The target is a LytTR family DNA-binding domain-containing protein from Bacteroidota.

Target sequence: QGESVSASHIFVKAERRYFRIQLENILFIEGLKDYVVIQTPEQRIVTKMNLKSIHEMLPKDVFLRTNKSYIVNSNYIASFDNNDVFIGKYEISIGNSYRDAFFEKFFMKNNLSD

Starting minibinder: SEEKLRILLAIMKIFIDLLREKIEEVKNEDLRKQLEKILKQMSKILAKAEAALEAGDLDSASIYISELYRMRKYIREKIKEDKAQ

This is the structural model for those sequences.
């Protein structure tokens, strides 16, 4: 079939190997100076990248930047308010300058999945 | 689904708060007053969407929420045009 295909995974380099990470398993990504921490239900994968770089590898309608330190997988948001999103036991803040873009994309995602 | 409509309504409440902040920053008094009137109408339509949802009238709630989104888009476009001057 000649249909366009979205990526279902990414490869990231940790230590001396490349790790395949299924996008559906990523809960959120935290930026820590020179590294990002990719949180999955099973593990945390640490790779030398910045948030901007890893965000470019991800579908931006699903993986939403909430502040300068976090990208969240919107499919895992259990609840939210003006200031925070909750993914399981994790509370992740939404920065002032990120609110409009975050909620615009979150609104469109929920409206379009009809 | 009712759950999706409740989520969209919650997000729209947040959008209205954000719009209020943006409208307060508009320096053109005539435009600001026009947008304030539209925002007041959005609040009334939000209440109608809430009432429709509570009554189980999902079709009406969906229509009201769609109207709210279009009104939000209009306000944002007008503010963007004003800043470009």
């Amino acid at each position: 079939q000649g249909e366009s295909v979205s990526a279902s995974h990414i490869f990231v380099k940790a230590e001396r190997r490349y790790f395949r990470i299924q996008l559906e398993n990523i809960l959120f990504i935290e930026g820590l100076k020179d590294y990002v921490v990719i949180q999955t239900p099973e593990q945390r994968i640490v790779t030398k990248m910045n948030l901007k770089s890893i965000h470019e590898m991800l579908p931006k309608d699903v993986f939403l930047r909430t502040n300068k330190s976090y990208i969240v997988n919107s499919n895992y948001i259990a609840s939210f308010d003006n200031n925070d999103v909750f993914i399981g036991k994790y509370e992740i803040s939404i920065g002032n300058s990120y609110r409009d873009a975050f909620f615009e994309k979150f609104f469109m995602k929920n409206n379009l999945s009809d | 689904s009712e759950e999706k409509l409740r989520i969209l309504l919650a997000i729209m409440k947040i959008f209205i708060d954000l719009l209020r902040e943006k409208i307060e920053e508009v320096k053109n008094e005539d435009l600001r007053k026009q947008l304030e009137k539209i925002l007041k109408q959005m609040s009334k339509i939000l209440a109608k969407a809430e009432a429709a949802l509570e009554a189980g009238d999902l079709d009406s709630a969906s229509i009201y929420i769609s109207e709210l989104y279009r009104m939000r888009k209009y306000i944002r476009e007008k503010i963007k045009e004003d800043k470009a001057q």

All structures and outcomes here come from computation, not from measurement.

## Design 1: positions 11 and 69

We begin with p.Ile11Thr/p.Tyr69Ile. On the binder's first helix, Ile11 nestles among target Phe80, Phe103, Phe106 and Phe107. On its third, Tyr69 hydrogen-bonds to target Glu104 and rests against Phe107 and Met108.

Computed binding goes down sharply, leaving no reliable pose. A polar threonine probably suits the phenylalanine cluster poorly, and an isoleucine side chain cannot hydrogen-bond. The starting sequence remains the parent, the best design so far.

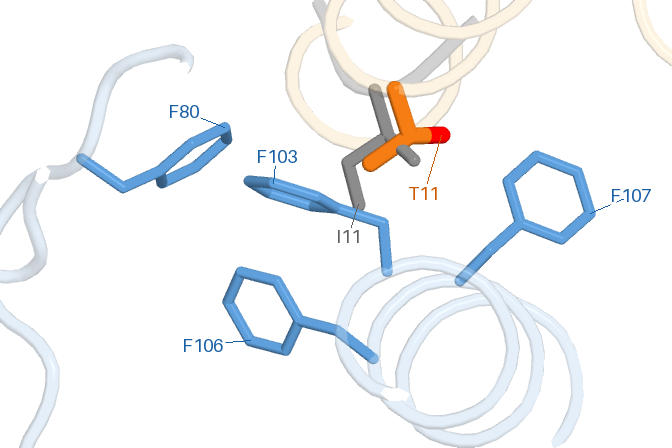
The p.Ile11Thr swap overlaid on the parent's pose, with the old side chain gray, the new one orange, and target Phe80, Phe103, Phe106 and Phe107 blue. These views use one predicted model apiece and draw its polar contacts as dashes; the discussion ignores those that don't recur across predictions.

## Design 2: positions 12 and 69

In p.Met12Arg/p.Tyr69Val, both outgoing residues touch target Phe107, and the tyrosine also reaches Glu104 and Met108.

The calculation strongly disfavors the pair and cannot place the binder confidently. Arginine may bring unwelcome charge to a greasy patch, while valine lacks tyrosine's reach and hydroxyl.

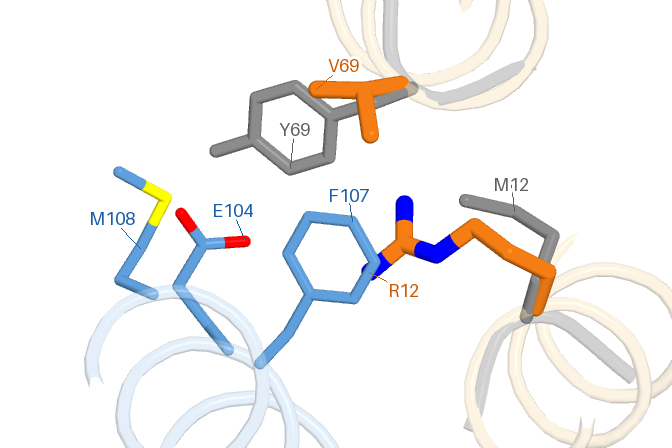
The p.Met12Arg/p.Tyr69Val swaps on the parent's pose, with target Glu104, Phe107 and Met108.

## Design 3: positions 14 and 72

Next comes p.Ile14Trp/p.Arg72Met. Binder Ile14 sits against target Phe80, Asn82 and Phe103, while binder Arg72 forms salt bridges to target Asp100 and Glu104.

Predicted binding is greatly reduced, and the pose is uncertain. Tryptophan may be too bulky, and neutral methionine cannot replace the salt bridges.

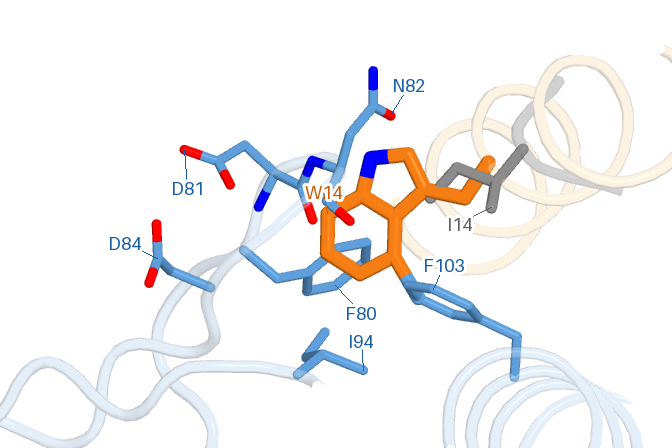
The p.Ile14Trp swap beside target Phe80, Asn82 and Phe103.

## Design 4: positions 7 and 14

The swaps p.Ile7Leu/p.Ile14Val alter two first-helix contacts with target Phe80. Binder Ile14 also meets target Asn82 and Phe103.

Computed binding goes up, making this the new parent. Binder Leu7 keeps target Phe80 and adds Phe106 and Asn110, while the smaller valine retains its predecessor's partners. Elsewhere, binder Lys22 gains a salt bridge to target Asp100 as binder Arg72 loses its own. The reshaped hydrophobic face may seat better, though neither swap can be credited alone.

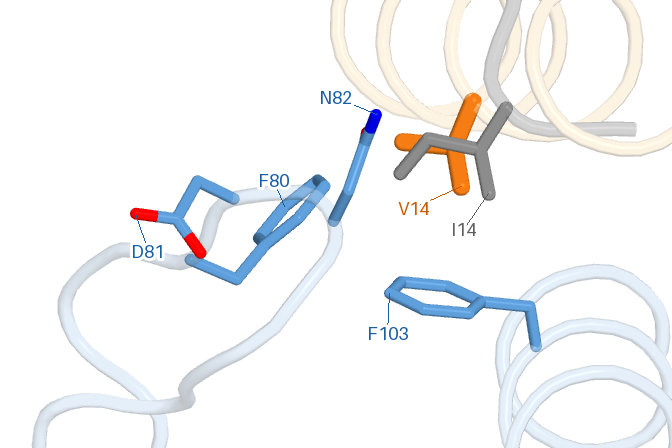
The p.Ile14Val swap with target Phe80, Asp81, Asn82 and Phe103.

## Design 5: positions 15 and 21

With p.Phe15Tyr/p.Glu21Ile, we move along the first helix. Binder Phe15 lies against target Phe103, Glu104 and Phe107, whereas binder Glu21 only grazes target Arg99.

The pair is predicted to impair binding severely, and no dependable pose emerges. Tyrosine's hydroxyl could be costly to bury, and isoleucine removes a negative charge near the arginine.

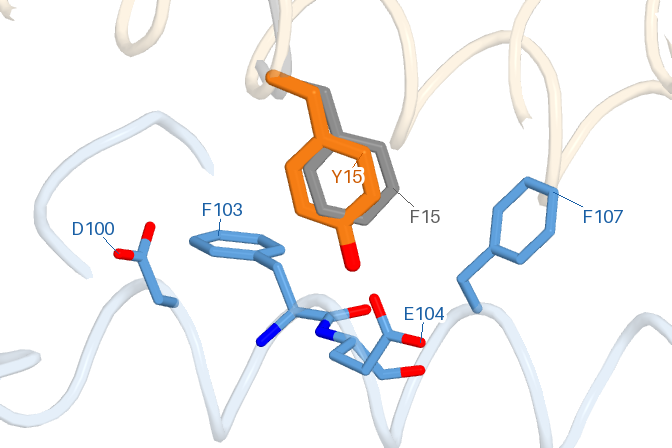
The p.Phe15Tyr swap superimposed on the parent's pose, near target Phe103, Glu104 and Phe107.

## Design 6: positions 18 and 76

In p.Leu18Ile/p.Arg76Lys, the outgoing first-helix leucine touches target Arg99, and the third-helix arginine forms a salt bridge to target Asp100.

This design is favored by the calculation and becomes the parent. Both new residues keep those interactions. Binder Ala10 comes back into contact with target Phe80, and binder Arg72 regains target Asp100. A small shift in seating may be responsible, since the swapped residues' own contacts don't explain the gain.

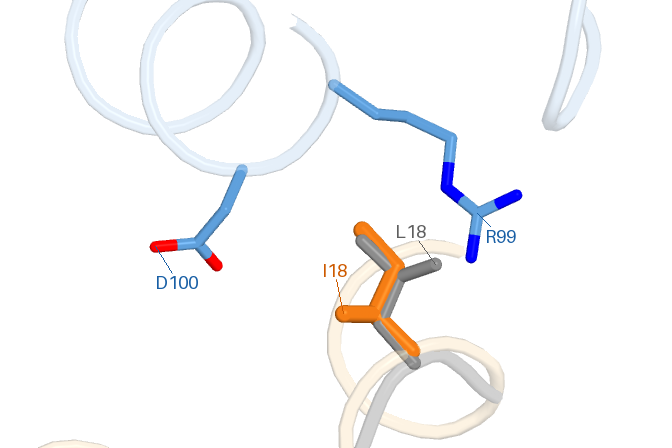
The p.Leu18Ile swap next to target Arg99 and Asp100.

## Design 7: positions 11 and 14

The pair p.Ile11Leu/p.Val14Ile changes the isoleucine in the target's phenylalanine cluster and the valine against target Phe80, Asn82 and Phe103.

It is computed to be highly unfavorable, with no trustworthy pose. The starting binder accommodates Ile14, so suspicion leans toward leucine's different branching, although that swap is not isolated.

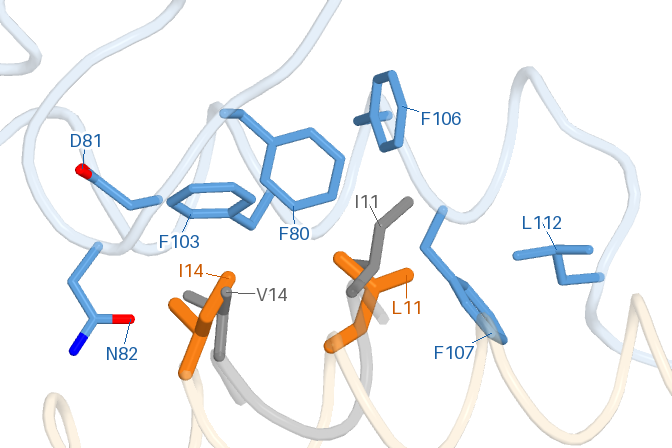
The p.Ile11Leu/p.Val14Ile swaps among target Phe80, Asn82, Phe103, Phe106 and Phe107.

## Design 8: positions 4 and 11

Now consider p.Lys4Tyr/p.Ile11Met. The parent's Lys4, early in the first helix, touches target Asn111 and forms a salt bridge to Asp114. Its Ile11 contacts the target's clustered phenylalanines.

Computed binding drops steeply, and the binder's placement is unresolved. Flexible methionine may fill the cluster less snugly than isoleucine, and tyrosine gives up a positive charge.

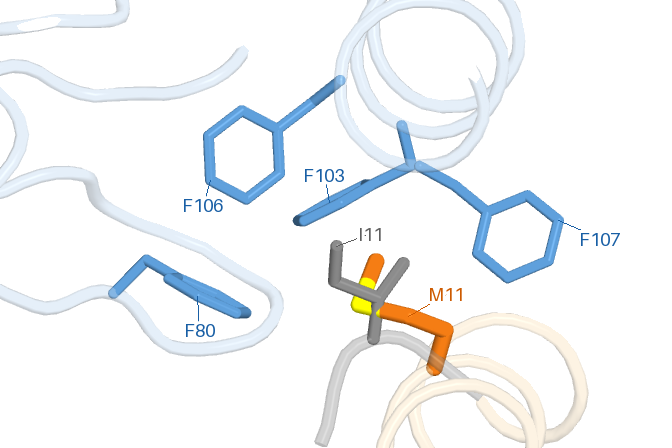
The p.Ile11Met swap amid target Phe80, Phe103, Phe106 and Phe107.

## Design 9: positions 8 and 69

In p.Leu8Ser/p.Tyr69Arg, the first-helix leucine starts against target Phe107, Asn110 and Asn111. The tyrosine hydrogen-bonds to target Glu104 and touches Phe107 and Met108.

Predicted binding is much reduced. Binder Ser8 still touches target Phe107 and now hydrogen-bonds to Asn110 and Asn111, while binder Lys4 adds a backbone hydrogen bond with target Asn110. Binder Arg69 keeps target Phe107 and Met108 but loses Glu104. Exposed hydrogen bonds compete with water, so the new ones probably cannot repay the loss of leucine's bulk and tyrosine's interactions.

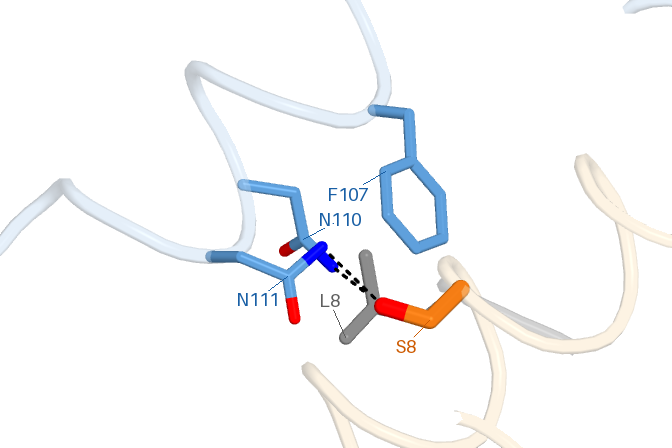
The p.Leu8Ser swap with target Phe107, Asn110 and Asn111.

## Design 10: positions 18 and 72

The swaps p.Ile18Phe/p.Arg72Gln replace an isoleucine resting on target Arg99 and an arginine bridging target Asp100 and Glu104.

They are heavily disfavored by the calculation, which finds no convincing pose. The ring may crowd its neighbors, and glutamine offers the acidic patch no countercharge.

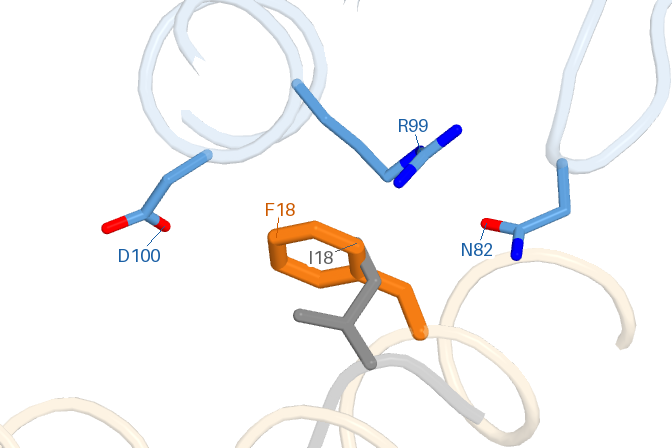
The p.Ile18Phe swap near target Asn82, Arg99 and Asp100.

## Design 11: positions 4 and 8

Next is p.Lys4Tyr/p.Leu8Val. The lysine contacts target Asn111 and Asp114, and the leucine lies across target Phe107, Asn110 and Asn111.

Computed binding falls far below the parent's, and the new contacts cannot be trusted. Valine may be too short and is less comfortable in a helix, but the tyrosine could also contribute.

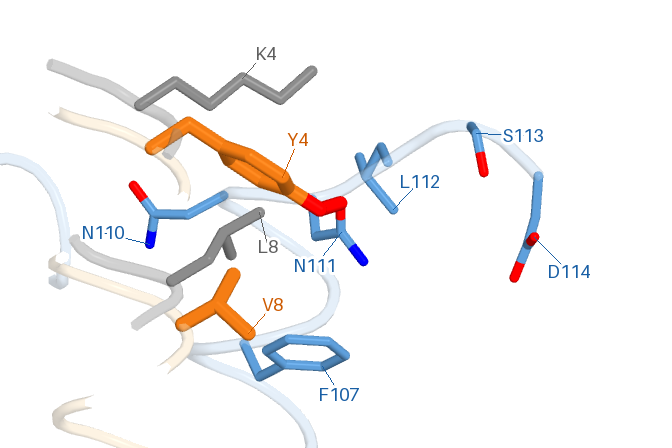
The p.Lys4Tyr/p.Leu8Val swaps beside target Phe107, Asn110, Asn111 and Asp114.

## Design 12: positions 8 and 76

With p.Leu8Tyr/p.Lys76Glu, the binder trades the leucine on target Phe107, Asn110 and Asn111, and the lysine paired with target Asp100.

The combination is predicted to impair binding greatly, with no clear pose. Glutamate likely repels the aspartate, and tyrosine may not fit leucine's space.

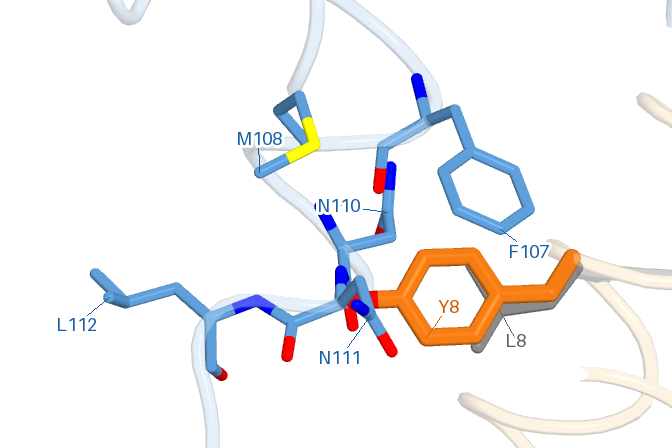
The p.Leu8Tyr swap laid over the parent's pose, with target Phe107, Asn110 and Asn111.

## Design 13: positions 4 and 21

Both swaps in p.Lys4Asp/p.Glu21Gln involve salt bridges. The parent's Lys4 pairs with target Asp114, and its Glu21 now pairs with target Arg99.

Predicted binding is sharply reduced, leaving the geometry in doubt. Aspartate would put like charges close together, while glutamine presumably weakens the attraction to the arginine.

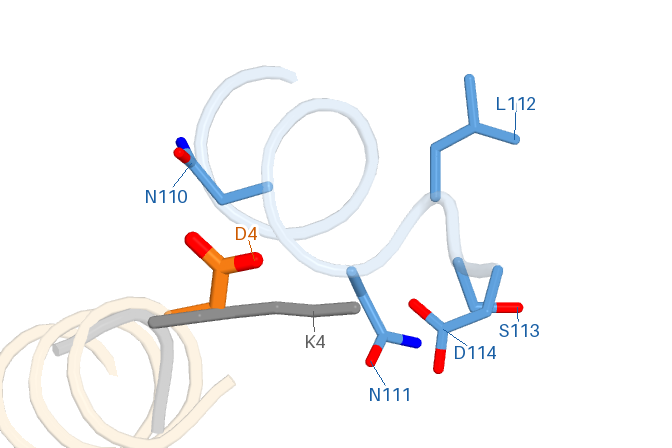
The p.Lys4Asp swap on the parent's pose, alongside target Asn110 through Asp114.

## Design 14: positions 15 and 18

In p.Phe15Asn/p.Ile18Val, the departing ring touches target Phe103, Glu104 and Phe107, and the isoleucine touches target Arg99.

The result is computed to be very unfavorable and lacks a credible pose. Both side chains shrink, probably leaving gaps, and polar asparagine seems a poor partner for aromatic rings.

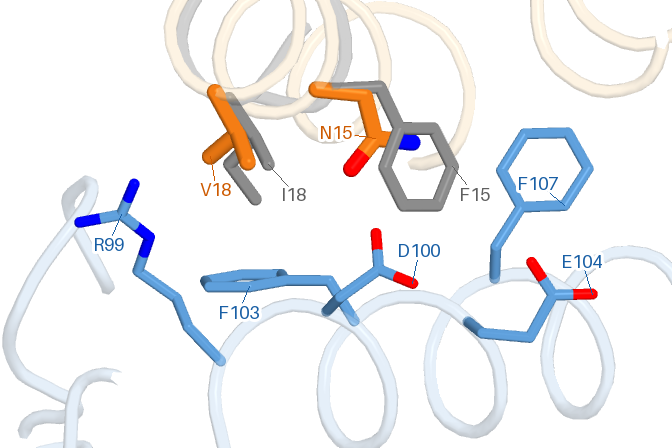
The p.Phe15Asn/p.Ile18Val swaps overlaid on the parent's pose, with target Arg99, Phe103, Glu104 and Phe107.

## Design 15: positions 8 and 14

The pair p.Leu8Phe/p.Val14Thr replaces the leucine facing target Phe107, Asn110 and Asn111, and the valine facing target Phe80, Asn82 and Phe103.

Computed binding goes down a long way, without a settled pose. Threonine resembles valine in shape but may press a hydroxyl against nonpolar rings, while phenylalanine could be oversized.

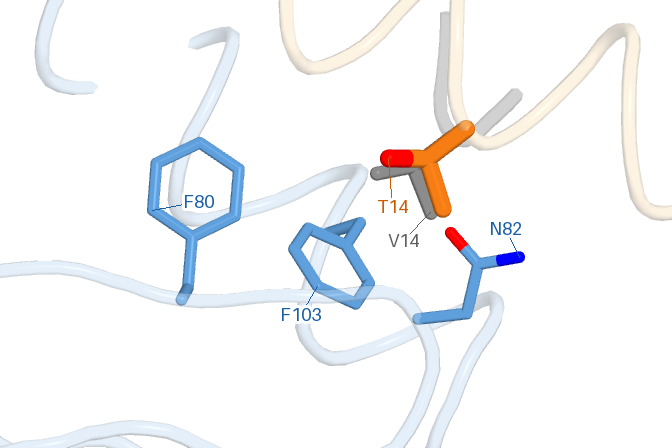
The p.Val14Thr swap placed on the parent's pose, near target Phe80, Asn82 and Phe103.

## Design 16: positions 8 and 76

Here the swaps are p.Leu8Met/p.Lys76Tyr. Binder Leu8 leans on target Phe107, Asn110 and Asn111, and binder Lys76 pairs with target Asp100.

The calculation disfavors this design by a wide margin and gives no reliable contacts. Methionine stays hydrophobic, so losing lysine's charge is a plausible cause, though leucine's shape may matter too.

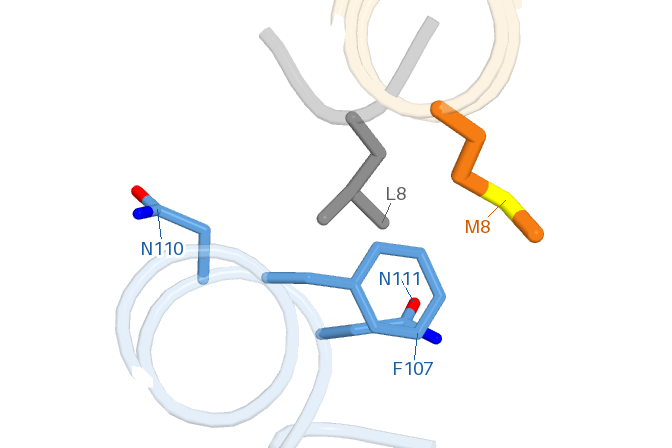
The p.Leu8Met swap beside target Phe107, Asn110 and Asn111.

## Design 17: positions 4 and 15

In p.Lys4Arg/p.Phe15Met, the old lysine touches target Asn111 and pairs with Asp114. The old phenylalanine meets target Phe103, Glu104 and Phe107.

Predicted binding is improved, and this design takes over as parent. Binder Arg4 rests on target Asn110 without the salt bridge, and binder Met15 keeps target Phe103 and Phe107. Binder Ile18 gains target Phe103, while binder Leu7 loses target Phe106. Flexible, nonpolar methionine may let the helix settle against the rings, but arginine's share is unknown.

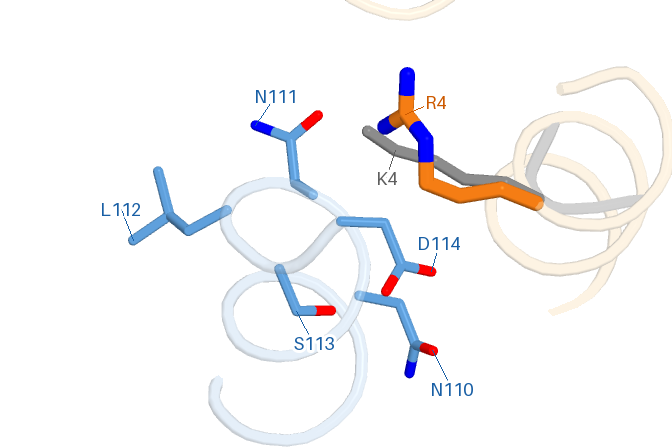
The p.Lys4Arg swap alongside target Asn110 through Asp114.

## Design 18: positions 17 and 21

The swaps p.Asp17Asn/p.Glu21Trp change two first-helix acids. The aspartate hydrogen-bonds to target Asn82, and the glutamate forms a salt bridge to target Arg99.

Together they are predicted to impair binding substantially, and the pose is unreliable. Tryptophan cannot keep the salt bridge, and asparagine may make a weaker hydrogen bond.

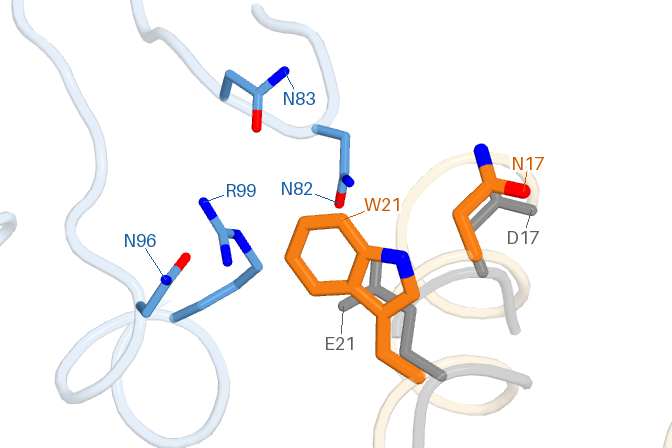
The p.Asp17Asn/p.Glu21Trp swaps with target Asn82, Asn83, Asn96 and Arg99.

## What this target wants

Design 17 is the best overall, with predicted binding far above the start and a confidently modelled interface. It carries p.Lys4Arg/p.Ile7Leu/p.Ile14Val/p.Phe15Met/p.Leu18Ile/p.Arg76Lys.

Final sequence: SEERLRLLLAIMKVMIDILREKIEEVKNEDLRKQLEKILKQMSKILAKAEAALEAGDLDSASIYISELYRMRKYIKEKIKEDKAQ

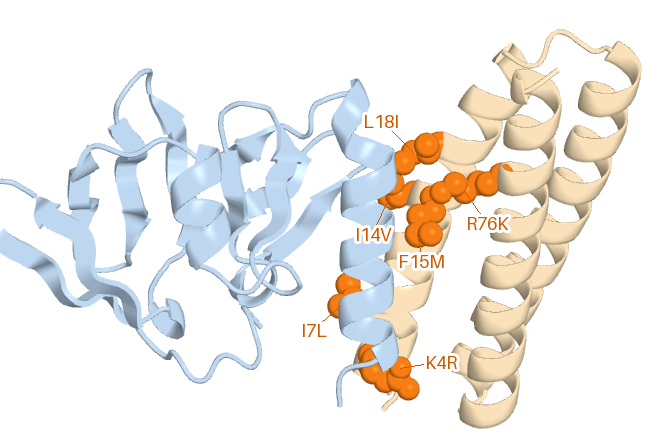
The final complex, with the target pale blue, the binder pale orange, and side chains that differ from the start as orange spheres.

The predictions favor a stripe of medium-sized hydrophobic side chains over target Phe80, Phe103, Phe106 and Phe107. On the binder, Ile11 is its center, surrounded by Leu7, Leu8, Met12, Val14, Met15 and Ile18. Binder Ile65 and Tyr69 help cover target Phe107, and the tyrosine also hydrogen-bonds to target Glu104.

Around that core, they favor complementary polar groups. Binder Lys22, Arg72 and Lys76 supply positive charge to target Asp100, with the arginine also reaching Glu104. Binder Asp17 and Glu21 face target Asn82 and Arg99, respectively. Binder position 4 accepts lysine or arginine, even without a salt bridge.

Because the swaps come in pairs, lessons about single positions remain inferences. Still, the calculations argue against replacing binder Leu8, Ile11 or Tyr69, adding polar groups or larger rings to the core, and removing or reversing the charges at its rim. They favor modest reshaping around that center, with hydrophobic positions kept hydrophobic and charges preserved.